# Shaping a minibinder for a YhcH/YjgK/YiaL family protein

The target is a YhcH/YjgK/YiaL family protein from Bdellovibrionales, or possibly one domain of it.

Target sequence: MILDRIENHCRYPLGSAWNQAFDFLKTLSPETPEGRYDLLDEDRMFAMVMSYEPLQKEKGRPEAHNTYVDIQSTLSSIEGMYIYDRKELEIQSSYDSMKDVEFFAQNGAHEHFICVAPGEFAVFFATDAHMPQMRVPGINDLIKKVVVKVHKDLLTPNL

The binding site runs from a helix through a loop and into a strand. An 80-residue minibinder meets it with its first helix and third strand.

Starting binder: MDFIEILARLYRELKRLLRGNRRDEVLDAARDLADELGLEVRKAYFDEDRSRLYVKLRAPDGIVVEFWIDYPDDDDDFRR

Predicted structure:
Amino acid sequence: MILDRIENHCRYPLGSAWNQAFDFLKTLSPETPEGRYDLLDEDRMFAMVMSYEPLQKEKGRPEAHNTYVDIQSTLSSIEGMYIYDRKELEIQSSYDSMKDVEFFAQNGAHEHFICVAPGEFAVFFATDAHMPQMRVPGINDLIKKVVVKVHKDLLTPNL
Amino acid sequence: MDFIEILARLYRELKRLLRGNRRDEVLDAARDLADELGLEVRKAYFDEDRSRLYVKLRAPDGIVVEFWIDYPDDDDDFRR
Repeated sequence: MILDRIENHCRYPLGSAWNQAFDFLKTLSPETPEGRYDLLDEDRMFAMVMSYEPLQKEKGRPEAHNTYVDIQSTLSSIEGMYIYDRKELEIQSSYDSMKDVEFFAQNGAHEHFICVAPGEFAVFFATDAHMPQMRVPGINDLIKKVVVKVHKDLLTPNL
Repeated sequence: MDFIEILARLYRELKRLLRGNRRDEVLDAARDLADELGLEVRKAYFDEDRSRLYVKLRAPDGIVVEFWIDYPDDDDDFRR
């Protein structure tokens, strides 16, 4: 996984789709309408803008993806997330190829907690299970976020 | 004004119109305002089952956006 500031995206030479994703992210604000934004060929790269209330850990469900790499950023408030090695989790809902998602049980696997604030981004590859929508202590504000879904084949080193 | 700012303006105006206008009036206003802002409305309709206005737009630079605007809602959301 990656956690960094948006301004540092150039540290990762992952190709033109990566650069286009960050060009898009830099245009966003708390005022950006919730919805789906098609960035490259409707299914190769797109973004979802959404809002939700933070949850207590017990309500969360770890998830992972096979086809798309997530680039997640926060537009308003701060989002907490738990991070796992996918192979250490027990599958709760088998992979759904239509939604590109697998859900896992919270089984006491080794975890890391991260916060994603405005101006920051996190990247989750197929081996990175993550549990979004987590409450950051002392913060109850509605979380507004963006998830850019990039087909994994578009994230290739090139010069 | 960039595309996201234009889109945010359209979104806010449609939310305002949904509070007091007939559905055909909202759809007409959506088309008129989008045209004024240089946006192409690809699709717009009311999803009665979910109590949502659906809008699909194309920007001059080719970005396509889809969004839903909720209006008076006791509908449960399966994402909870």

On the binder's helix, Ile4 rests against target Leu28 and Thr32, while Leu7, Ala8 and Tyr11 gather around target Pro33. On its strand, Val64 and Glu66 form backbone hydrogen bonds with target Asp38 and Arg36, and Val65 lies against target Tyr37.

All structures and binding outcomes here are computed predictions, not laboratory measurements. Each candidate is made from the best design so far, the incumbent, and compared with it.

## The third strand and its surroundings

Binder Val64 and Glu66 pair with the target's backbone at Asp38 and Arg36. V64Y with E66W: keep or toss?

Toss; predicted binding is far worse. The candidate has no reliable bound position. Two bulky aromatic side chains may disrupt the strand pairing, though neither can be blamed alone.

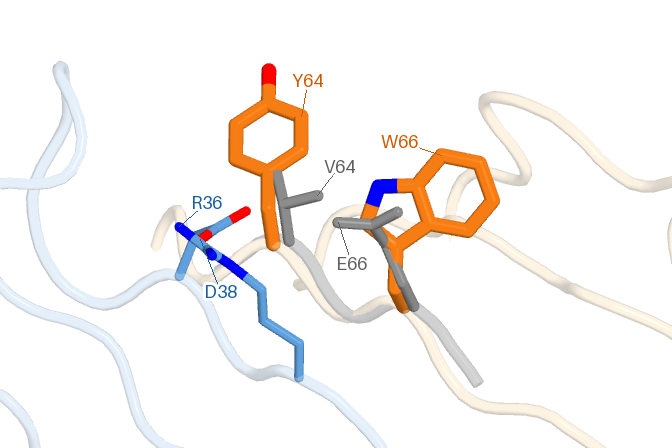
V64Y and E66W are shown near target Arg36 and Asp38, with old side chains gray, new ones orange and target residues blue. In every panel, a dashed line is a polar contact in that particular model; the text counts only contacts that most of the models share.

Binder Lys56, on the second strand, has no lasting target contact, and Phe67 only grazes target Glu34 and Gly35. Can a candidate with K56N and F67R out-bind the incumbent?

No, it is predicted to fall far short, and its placement becomes uncertain. Exchanging an aromatic ring for a charge could unsettle the binder's packing, but K56N may contribute too.

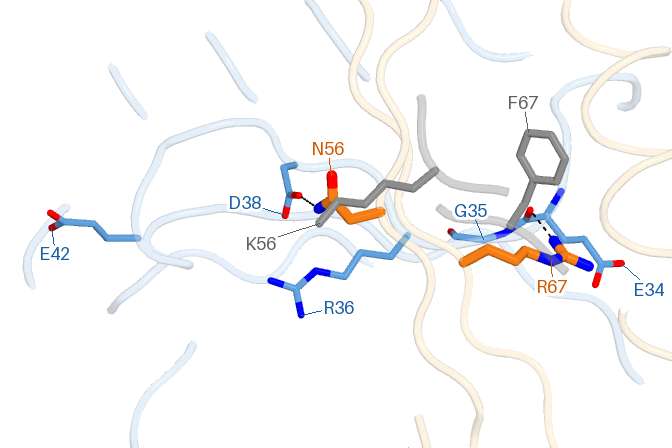
K56N and F67R are shown with target Glu34, Gly35, Arg36, Asp38 and Glu42.

Asp76 lies in a binder loop and does not engage the target. How would binding shift if the binder took on D76A?

It is predicted to stay about the same. Alanine makes no lasting contact either, which probably explains the tie, and the incumbent stays.

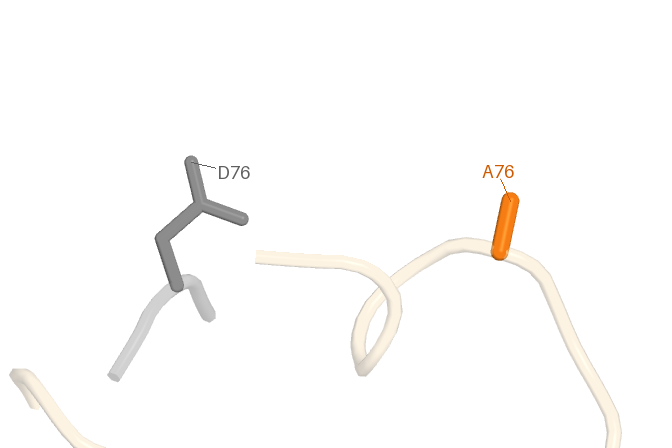
D76A is shown with the old binder laid onto the new pose and no target residue close enough to draw.

## Helix and strand around the target's loop

Binder Ile4 touches target Leu28 and Thr32, and Leu7 touches target Pro33 and Tyr37. Does I4K with L7M weaken binding?

Yes, it is predicted to. Lys4 lies against target Thr27 and Ser29 instead, and Met7 keeps Pro33 but loses Tyr37. Binder Phe3, Ile63 and Phe67 gain contacts with target Tyr37, Leu39 and Pro33, respectively, but these apparently cannot replace the fit of the branched hydrophobic pair.

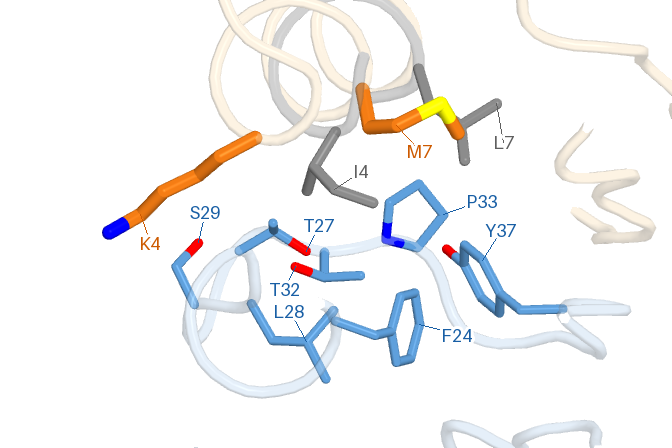
I4K and L7M are shown among target residues including Thr27, Leu28, Ser29, Thr32, Pro33 and Tyr37.

Binder Glu66 pairs with target Arg36 and sits near the like charge of Asp38, while Phe67 brushes target Glu34 and Gly35. Is a candidate with E66Q and F67K predicted to be the better binder?

No, it is predicted to be worse. Gln66 keeps the backbone bond, leans on Arg36 and hydrogen-bonds to Asp38, and Lys67 bonds to Glu34's backbone. Binder Val64 gains packing against Asp38, but Ile4 loses target Leu28. Losing the Phe67 ring may outweigh the polar gains, although the two mutations are not separated.

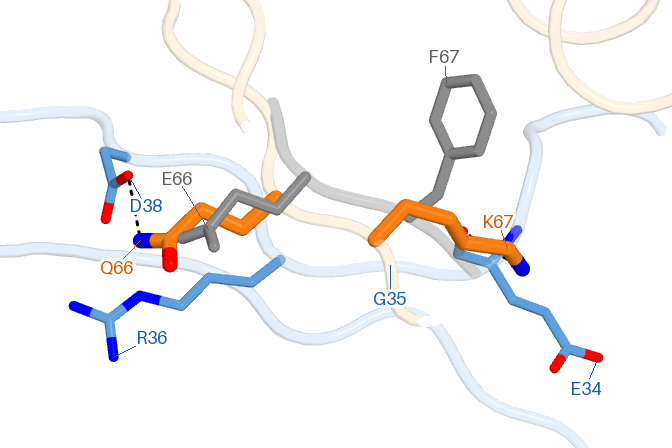
E66Q and F67K are shown with target Glu34, Gly35, Arg36 and Asp38.

Binder Leu7 sits against target Pro33 and Tyr37, whereas Lys56 has no steady partner on the target. How do L7M and K56V affect the thermodynamic favorability of binding?

It drops sharply in the prediction, and no dependable pose emerges. Both positions were changed in earlier losing pairs, so Leu7's fit, a structural role for Lys56, or both could matter.

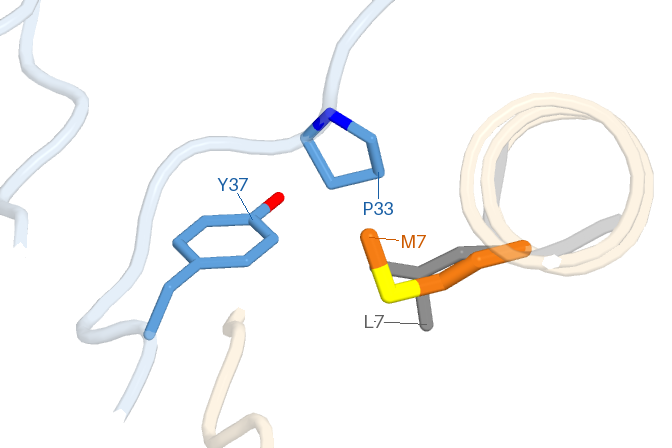
L7M is shown beside target Pro33 and Tyr37.

Binder Ala8 touches target Glu31 and Pro33, while Trp68, on the third strand, makes no lasting contact. A8E with W68F: keep or toss?

Keep; predicted binding improves, and this candidate becomes the incumbent. Glu8 hydrogen-bonds to target Ser29 and Thr32, including Thr32's backbone, and lies against Glu31 and Thr32. Binder Ile4 trades Thr32 for target Thr27 and Tyr37, while Phe68 has no steady contact here. A carboxylate reaching the loop's hydroxyl groups plausibly helps, but W68F may share the credit.

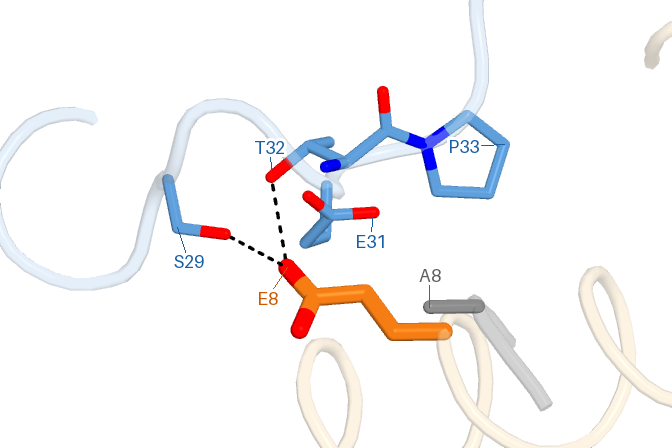
A8E is shown with target Ser29, Glu31, Thr32 and Pro33.

## Facing target Arg36, Asp38 and Pro33

Binder Val64 and Glu66 still hold the backbone of target Asp38 and Arg36. Can a candidate with V64Y and E66Q out-bind the new incumbent?

No, its computed binding falls far short, with no trustworthy pose. Both candidates carrying Tyr64 lose their placement, whereas an earlier one with Gln66 kept it, so suspicion falls on the tyrosine.

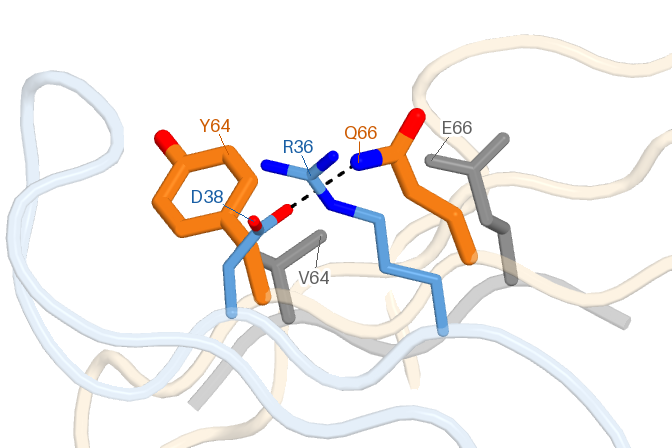
V64Y and E66Q are shown near target Arg36 and Asp38.

Binder Glu66 bonds to target Arg36's backbone, with its negative charge close to Asp38. How would binding shift with E66K alone?

It is predicted to strengthen, and E66K is carried forward. Lys66 preserves the backbone bond and probably helps by removing repulsion from Asp38, though it forms no salt bridge. Elsewhere, binder Phe67 settles against target Pro33, and binder Arg12 forms a salt bridge with target Glu31, which also comes near the like charge of binder Glu8.

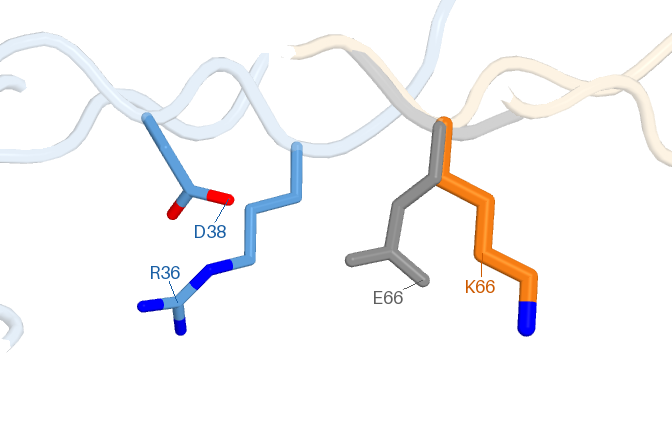
E66K is shown near target Arg36 and Asp38.

Binder Asp2 lies in a loop without steady target contact, and Tyr11 rests on target Pro33. Does D2T with Y11H weaken binding?

No, modelled binding strengthens, and both mutations join the incumbent. His11 still rests on Pro33, and Thr2 gains no contact. Target Glu31 loses both its salt bridge to Arg12 and its like-charge encounter with Glu8. These contacts do not clearly explain the gain or show which mutation supplies it.

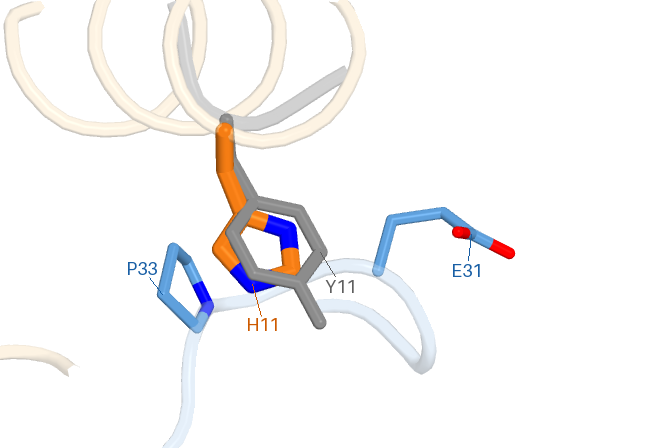
Y11H is shown with target Glu31 and Pro33.

## The scaffold and the paired strands

Neither Phe3 in the binder's first helix nor Val26 in its second steadily touches the target. Is a candidate with F3M and V26A predicted to be the better binder?

No, it is predicted to be far worse. The replacements make no lasting contacts either, so the interface offers no explanation. Poorer packing within the binder is one possibility.

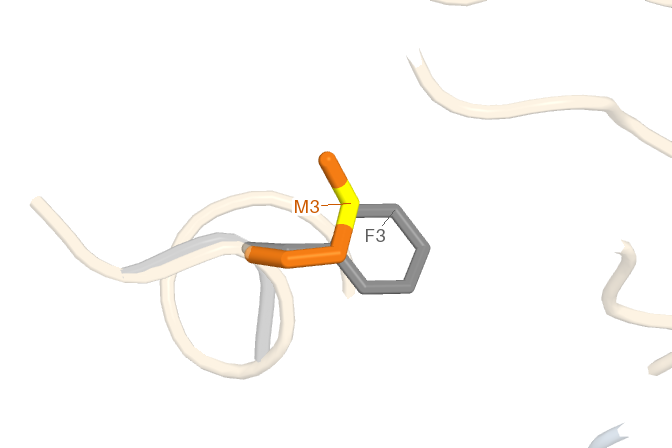
F3M is shown with no target residue close enough to draw.

Binder Lys66 pairs with the backbone of target Arg36. How does the reversal K66E affect the thermodynamic favorability of binding?

It is computed to go down, so lysine stays. Glu66 keeps the backbone bond but again sits near Asp38. Binder Phe67 loses target Pro33, and Phe68 loses the backbone bond and packing it has by now made with target Glu34. This single mutation supports the inference that repulsion here loosens the pairing further along the strand.

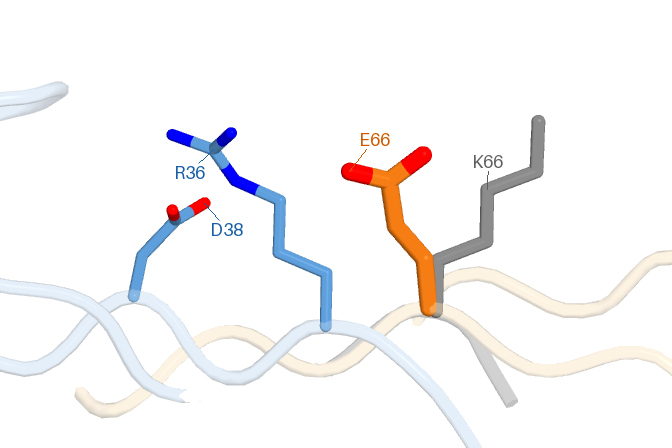
K66E is shown near target Arg36 and Asp38.

Binder Ile6, in the first helix, and Arg42, in the first strand, have no persistent target partners. I6K with R42Y: keep or toss?

Either; predicted binding is about the same, and the incumbent remains. Neither new side chain engages the target, and binder Ile4 loses target Leu28 at little apparent cost.

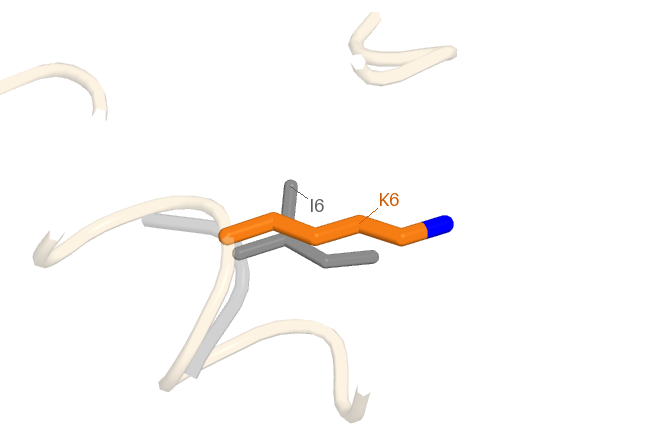
I6K is shown with no target residue near enough to draw.

Gly20, in the binder's first helix, makes no lasting target contact. Can the G20A candidate out-bind the incumbent?

No, it is predicted to fall short. Ala20 also lacks contacts, leaving the loss unexplained at the interface. Glycine may permit a backbone shape that alanine strains.

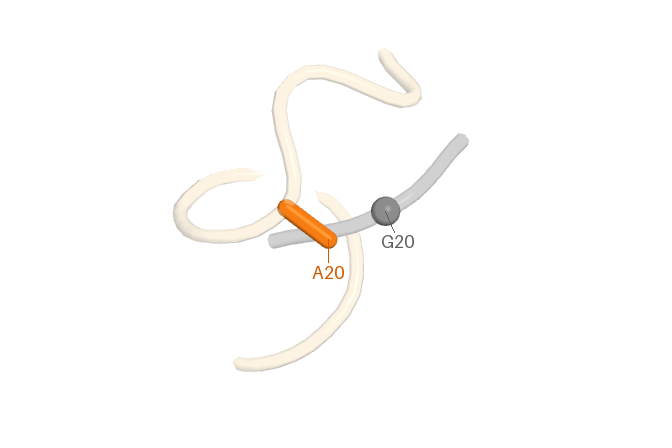
G20A is shown with no target residue within drawing range.

Binder Val64 and Lys66 bond to the backbone of target Asp38 and Arg36. How would binding shift with V64I and K66E?

It is expected to weaken greatly. Both backbone bonds survive, but Glu66 again approaches Asp38, and binder Phe67 and Phe68 lose their hold on target Pro33 and Glu34. The drop exceeds that of K66E alone, suggesting that even isoleucine's modest extra bulk is costly in this setting.

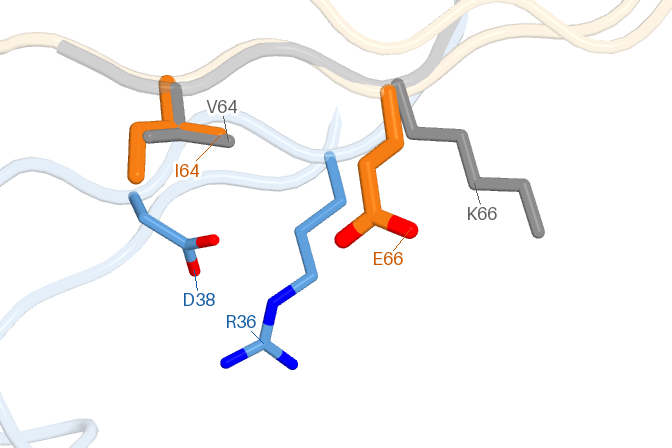
V64I and K66E are shown near target Arg36 and Asp38.

Asp70 sits further along the binder's third strand, without steady target contact. Does D70P weaken binding?

Yes, predicted binding is far weaker, and the binder cannot be placed reliably. Proline lacks a backbone amide hydrogen and restricts backbone angles, so it may distort the strand that pairs with the target.

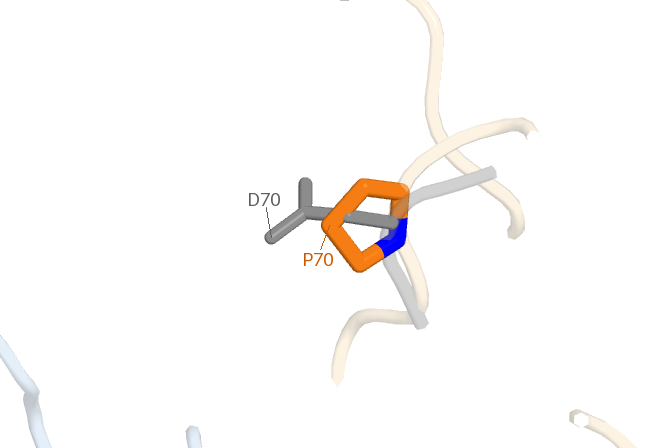
D70P is shown with the candidate laid onto the earlier design's pose and no target residue close enough to draw.

## The whole interface

The best design carries D2T, A8E, Y11H, E66K and W68F. It is predicted to bind far better than the starting binder, with a confidently modelled interface.

Final binder: MTFIEILERLHRELKRLLRGNRRDEVLDAARDLADELGLEVRKAYFDEDRSRLYVKLRAPDGIVVKFFIDYPDDDDDFRR

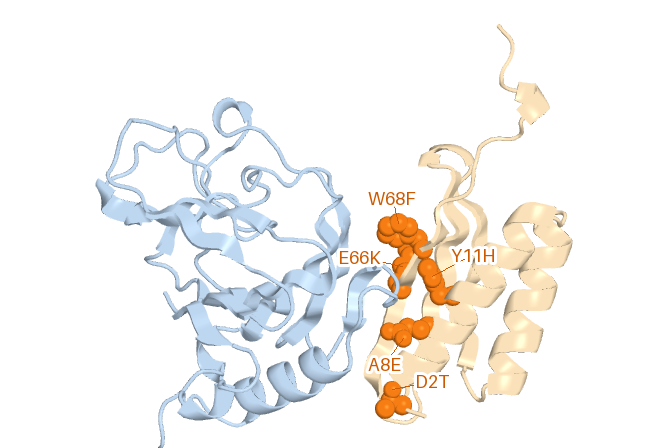
The final complex is shown with the target pale blue, the binder pale orange and side chains that differ from the start as orange spheres.

On the binder's helix, the predictions favor branched hydrophobic residues at positions 4 and 7: isoleucine against target Thr27, Leu28 and Tyr37, and leucine against Pro33 and Tyr37. They also favor a hydrogen-bond acceptor, Glu8, facing target Ser29 and Thr32, and a ring, His11, on Pro33, although each arrived with a second mutation.

On the strand, they favor backbone pairing of binder Val64, Lys66 and Phe68 with target Asp38, Arg36 and Glu34. Hydrophobic side chains support it: Ile63 on target Leu39, Val65 on Tyr37, Phe67 on Pro33, and Phe68 on Glu34 and Gly35. The best-isolated preference is for lysine over glutamate at position 66.

The predictions argue against that negative charge near target Asp38, proline at binder position 70 and alanine at 20. With less certainty, because the mutations came in pairs, they also disfavor extra bulk at 64, a positive charge at 67, and the replacements tried at Phe3, Ile4, Leu7, Val26 and Lys56.